Biochemist: The target is integration host factor subunit alpha: MVLTKAEIAENLFEKLQLTKRDSKKFVEFFFEEMRNCLENGENVKLSGFGNFELKNKKERPGRNPKTGQNVLIKARRVVRFKAGQKLKKDIQRHLKYKK

The starting minibinder is: DDEEELSEFFDRIAAKAAKMMAEDEEDEEKKKRNLKATLKILKRASKAFMETLKEAMKEQGPEEAAKAMIKLLESP

In silico complex, binder last:
Amino acid sequence: MVLTKAEIAENLFEKLQLTKRDSKKFVEFFFEEMRNCLENGENVKLSGFGNFELKNKKERPGRNPKTGQNVLIKARRVVRFKAGQKLKKDIQRHLKYKK
Amino acid sequence: DDEEELSEFFDRIAAKAAKMMAEDEEDEEKKKRNLKATLKILKRASKAFMETLKEAMKEQGPEEAAKAMIKLLESP
């Protein structure tokens, strides 16, 4: 499954009695609200899934793994996801059954 | 802590989306009834949304699915 806004909206339309317009609006609204929360410094906790957090990465030396050369990794803000324990258990169970 | 409850974030999203969908209705009493019904549907939509994300995590692994989610957060 490719995770895109269109794929998610199509799945909602098929599983629920929403219109395609409302399904698309909900998906767009969901991601916009997540973005707003993170930009305001608020973590996004999705119960049963995990946490999305905004982290400040400092400028630091890095290494090109192919050449071994040192490179400078620029400072930036990145989104970090931490899976919750329920999600981890669900993934472990899924892998065991899917062989 | 493993109850089948939506996160507070999803409750906020459902309520806010229901209000935005109800804005086209000028009758306040009809608006209130539509809001209540719409909120119930959007809570189910939030649950289905989470199930879709979990399925992607199972198929691609959590690192690749998280990268896809982050890309979606950055797109308009």
């Amino acid at each position: 499954m490719v995770l895109t806004k269109a794929e998610i909206a199509e799945n909602l339309f098929e599983k629920l009695q929403l219109t395609k317009r409302d399904s698309k609006k909900f998906v767009e609204f969901f991601f916009e609200e997540m973005r707003n929360c993170l930009e305001n410094g608020e973590n996004v906790k999705l119960s049963g899934f995990g946490n999305f957090e905004l982290k400040n990465k400092k400028e630091r030396p890095g290494r090109n793994p192919k050449t071994g050369q040192n490179v400078l990794i620029k400072a930036r803000r990145v989104v970090r996801f931490k899976a919750g324990q329920k999600l981890k258990k669900d993934i472990q169970r899924h892998l065991k059954y899917k062989k | 802590d493993d109850e089948e409850e939506l996160s507070e974030f999803f409750d906020r999203i459902a309520a806010k989306a229901a209000k935005m969908m109800a804005e086209d209705e000028e009758d306040e009493e009809k608006k209130k009834r539509n809001l209540k019904a719409t909120l119930k549907i959007l809570k189910r939509a939030s649950k289905a949304f989470m199930e879709t994300l979990k399925e992607a995590m199972k198929e691609q692994g959590p690192e690749e699915a998280a990268k896809a989610m982050i890309k979606l957060l950055e797109s308009p």

Structural biologist: All the structures and binding changes here are computed by a model, not measured.

Biochemist: What comes of changing the binder's F to M at position 10, K to V at 58 and S to N at 75?

Structural biologist: F10 touches target F30, K58 meets target D90 and H94, and S75 makes backbone hydrogen bonds with target K5 and R35. Predicted binding is about the same, so the starting design stays. M10 keeps its contact, V58 trades D90 for target I91, and N75 only grazes its partners.

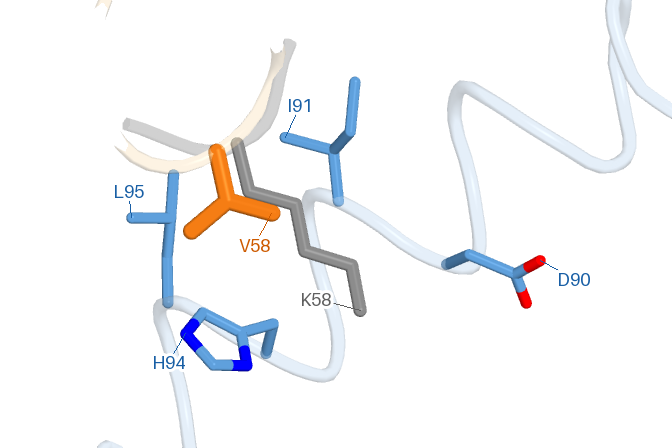
K to V at position 58 near target D90, I91 and H94, with the old side chain gray, the new orange and target residues blue. Only one of the repeated predictions is pictured each time, with dashes for its possible hydrogen bonds; the discussion ignores those that don't recur across predictions.

Biochemist: What about D to E at position 2 and L to Q at 6?

Structural biologist: In the first helix, D2 has no stable contact and L6 brushes target S47. The prediction hardly moves. Q6 settles against target L46 and S47, while E2 stays unengaged.

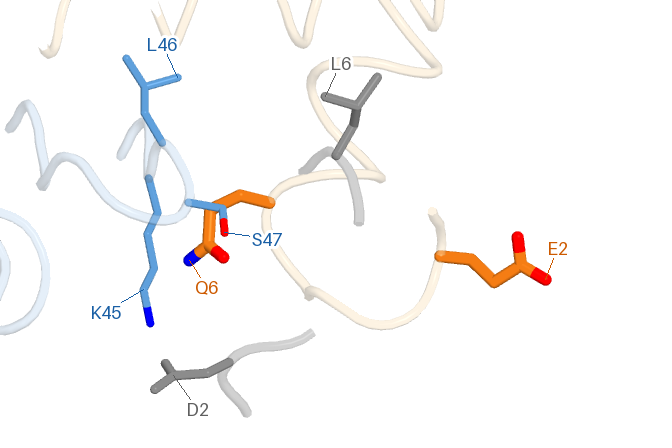
L to Q at position 6 and D to E at 2, with target K45, L46 and S47, the old binder overlaid on the new pose.

Biochemist: And A to Q at position 48 with F to L at 49?

Structural biologist: In the second helix, A48 skims target N11 and L12, while F49 lies against target I8, F26, V27, F30 and F31. This candidate is a better predicted binder, and both substitutions carry forward. Q48 hydrogen-bonds to N11 and reaches target L12 and K15; L49 keeps I8, F26 and F30. The added amide may help, or leucine may fit more comfortably, but their effects aren't separated.

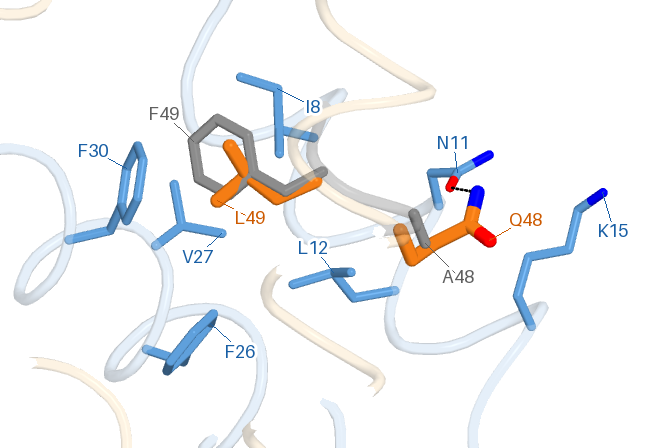
A to Q at position 48 and F to L at 49, among target I8, N11, L12, K15, F26 and F30.

Biochemist: How do L to E at position 53 and K to M at 54 fare?

Structural biologist: Both old residues touch target F49, and L53 also meets target L3. The result is a poorer predicted binder than the best design so far. E53 sits against target I8 and F49, and M54 against target F49 and L87. Burying a carboxylate among hydrophobic groups is a likely cost, though M54 could contribute.

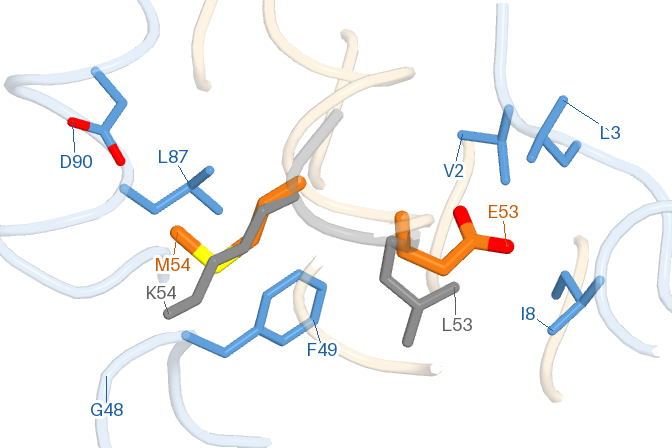
L to E at position 53 and K to M at 54, near target L3, I8, F49 and L87.

Biochemist: Take L to M at position 72 and E to K at 74.

Structural biologist: In the third helix, L72 contacts target L3, T4, K5 and F31, while E74 has no regular partner. This is a comparable predicted binder and isn't kept. M72 retains those contacts, adding target I8 and a backbone hydrogen bond to K5; K74 remains free. Another flexible hydrophobic side chain seems acceptable at 72.

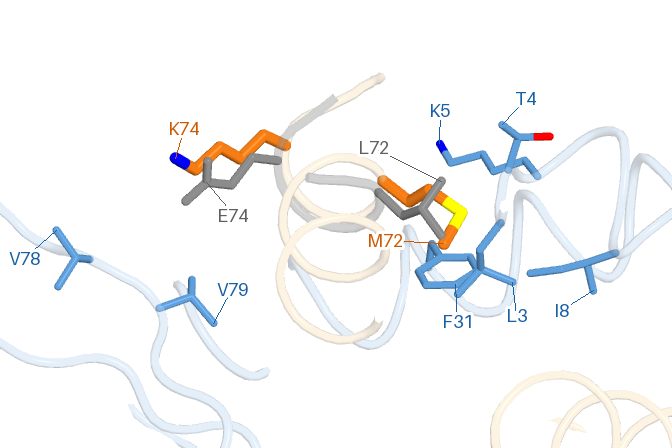
L to M at position 72 and E to K at 74, with target L3, T4, K5, I8 and F31.

Biochemist: What of K to R at position 54 with E to D at 74?

Structural biologist: K54 rests on target F49, and E74 lacks a partner. Predicted binding stays level. R54 keeps that contact and hydrogen-bonds to the backbone of target G48, while D74 stays unengaged. Both substitutions preserve charge, perhaps explaining the similarity.

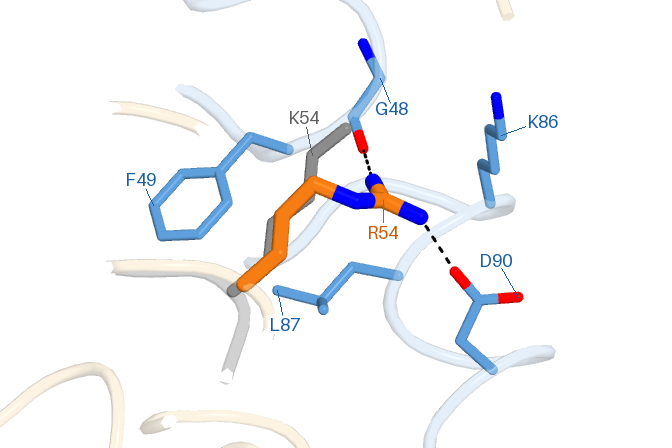
K to R at position 54 beside target G48 and F49.

Biochemist: And Q to T at position 48 with K to Y at 58?

Structural biologist: Q48 hydrogen-bonds to target N11 and touches L12 and K15; binder K58 now meets target I91 and H94. The candidate is neither a better nor a poorer predicted binder. T48 keeps the packing but loses the hydrogen bond, while Y58 adds target D90. Either that bond is dispensable or tyrosine compensates.

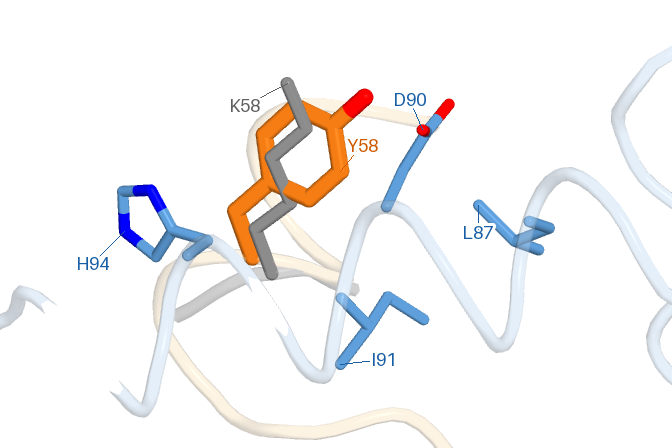
K to Y at position 58 beside target D90, I91 and H94.

Biochemist: What happens with E to D at both positions 3 and 74?

Structural biologist: Neither glutamate holds a lasting target contact, and predicted binding is essentially unchanged. The aspartates find no partners either, so shortening these acids probably matters little.

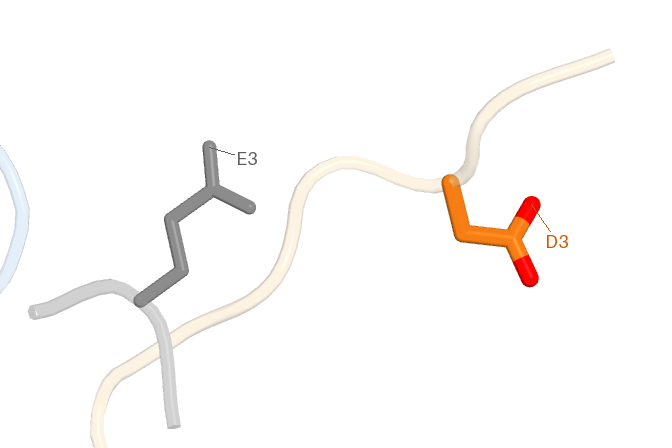
E to D at position 3, the old binder overlaid on the new pose, with no target residue near enough to draw.

Biochemist: How about A to N at position 56 and L to A at 73?

Structural biologist: A56 touches target L3. L73 lies against target F31, M34 and F52, with a backbone hydrogen bond to R35. The prediction roughly matches the best design so far. A73 retains only glancing contacts, while N56 adds a hydrogen bond to the backbone of target M1, possibly offsetting the lost packing.

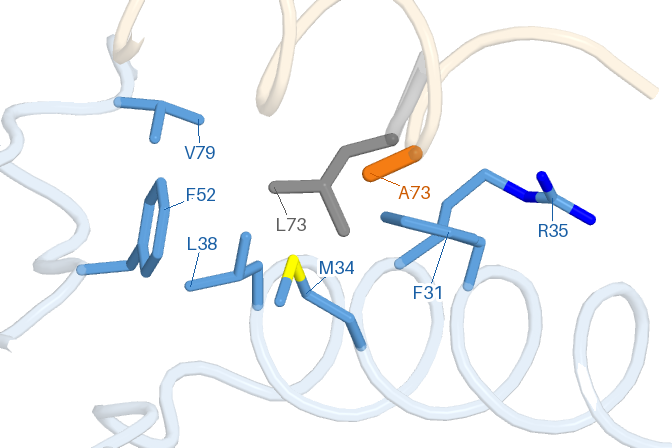
L to A at position 73 near target F31, M34, R35 and F52.

Biochemist: And A to F at position 56, L to R at 72 and L to K at 73?

Structural biologist: A56 meets target L3, and the leucines cover a patch including target L3, F31, M34 and F52. This is a far poorer predicted binder. It can't be placed reliably on the target, so its contacts are unknown. Positive charges may suit that greasy patch badly, especially near target K5 and R35, and binder F56 may crowd its site.

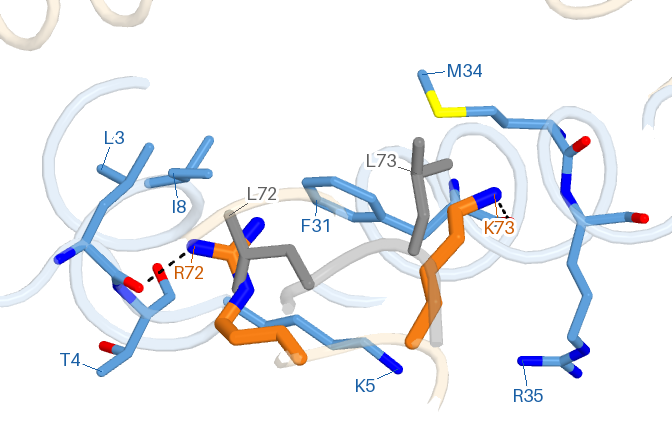
L to R at position 72 and L to K at 73, with target L3, K5, F31, M34 and R35.

Biochemist: What follows from K to Q at position 58 and P to M at 62?

Structural biologist: Both old residues contact target I91, and K58 also touches target H94. Predicted binding is much the same. Q58 keeps only H94, while M62 spreads across target A83, K88 and I91. That wider reach brings no evident net benefit.

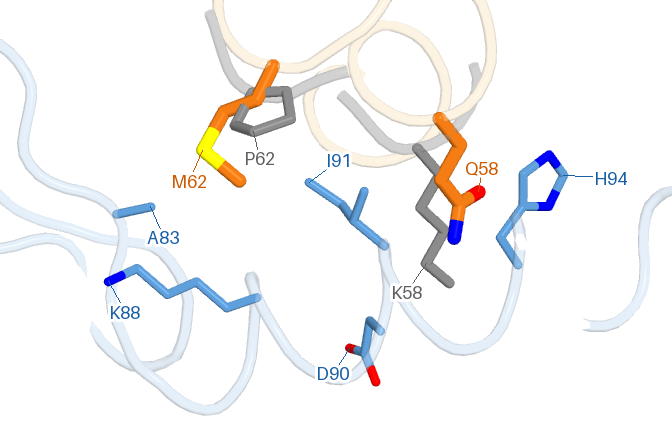
K to Q at position 58 and P to M at 62, near target A83, K88, I91 and H94.

Biochemist: Consider E to R at position 5, F to Y at 10 and L to I at 72.

Structural biologist: E5 has no consistent partner, F10 touches target F30, and L72 meets target L3, T4, K5 and F31. Together they give a similar predicted binder. R5 grazes target E42, Y10 adds target L46, and I72 loses L3 but gains a backbone hydrogen bond to target R35. Retaining a ring at 10 and a hydrophobe at 72 probably preserves the fit.

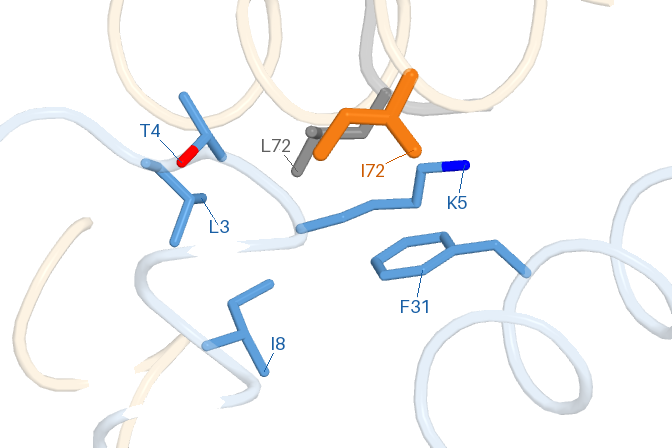
L to I at position 72 among target L3, T4, K5 and F31.

Biochemist: What about D to A at position 2 and S to A at 46?

Structural biologist: D2 now brushes target S47, and S46 skims target F26. No real change is predicted. A2 remains peripheral, and A46 sits more firmly against F26, apparently too small a gain to matter.

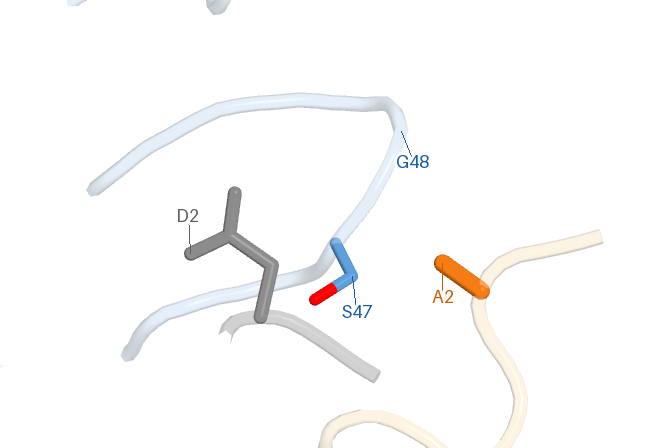
D to A at position 2 near target S47 and G48, the old binder overlaid on the new pose.

Biochemist: And D to A at position 2 with M to F at 21?

Structural biologist: D2 lightly touches target S47, and M21 meets target D22. Again, predicted binding holds steady. A2 makes a backbone hydrogen bond with S47 and F21 adds target K25, but these contacts seem to offer little.

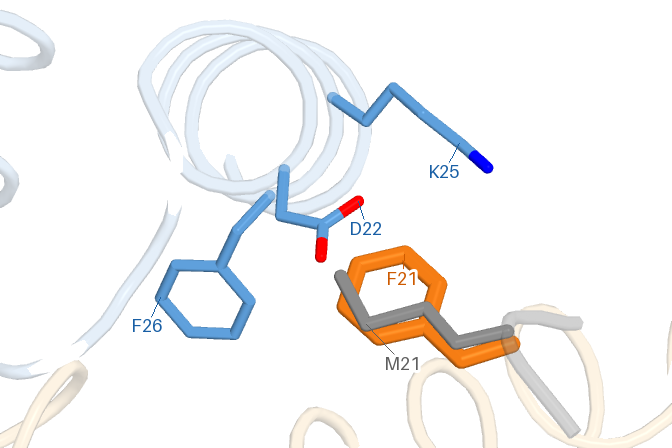
M to F at position 21 beside target D22, K25 and F26.

Biochemist: How do M to F at position 20, P to D at 62 and A to G at 65 fare?

Structural biologist: M20, in the first helix, touches target F29. In the third, P62 meets target I91 and A65 has no stable contact. This candidate is a far better predicted binder and becomes the best design so far. F20 contacts target R21, K25 and F29, plausibly pairing its ring with F29 and the hydrocarbon stems of the basic residues. D62 only skims target A83, K88 and I91, and G65 stays unengaged. Elsewhere, binder L53 gains target F30 and binder M57 gains target I91, while several contacts with target L3 disappear. A shift in seating may therefore contribute, and no single substitution can take the credit.

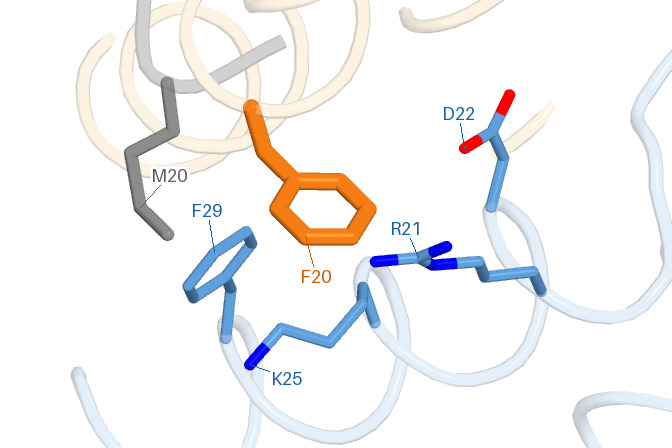
M to F at position 20 beside target R21, K25 and F29.

Biochemist: What of E to Q at position 23 and K to E at 58?

Structural biologist: E23 has no regular partner, and K58 now touches target D90, I91 and H94. The pair yields a better predicted binder, and both are kept. Q23 grazes target R21, while E58 retains I91 and H94 but sits near the like-charged D90. Those contacts don't explain the gain. It may come from new salt bridges, between binder D24 and target R21 and between binder K54 and target D90.

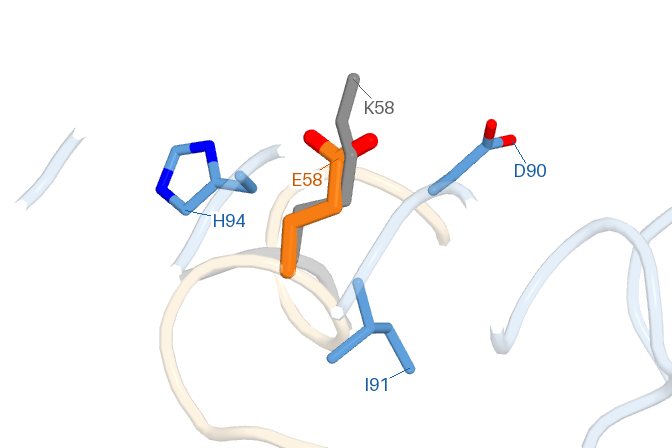
K to E at position 58 beside target D90, I91 and H94.

Biochemist: Which design is best overall?

Structural biologist: That one, a far better predicted binder than the start. It carries F20, Q23, Q48, L49, E58, D62 and G65: DDEEELSEFFDRIAAKAAKFMAQDEEDEEKKKRNLKATLKILKRASKQLMETLKEAMEEQGDEEGAKAMIKLLESP

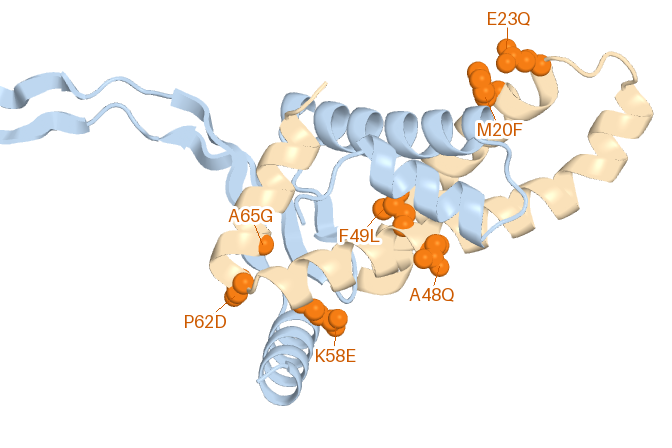
The final complex, with the target pale blue, the binder pale orange and side chains that differ from the start as orange spheres.

Biochemist: So what does this target want from a binder?

Structural biologist: The predictions favor a broad hydrophobic face. Binder F9, F10, I13, L49, M50 and L53 cover the surface around target F26, F30, L46 and F49. Binder M57 and M69 meet target F49 and F81, while binder L72 and L73 cover target F31 and M34. Position 72 appears to accept methionine or isoleucine, and 73 alanine.

Around that face, the favored combinations put an aromatic ring at binder position 20 and glutamine at 48, with salt bridges from binder R12 and K16 to target E33, binder D24 to target R21, and binder K54 to target D90. Position 58 tolerates varied chemistry, and 2, 3 and 74 show little influence. The predictions argue against charged side chains at 53, 72 and 73, and possibly bulk at 56, though each was tried only alongside other substitutions.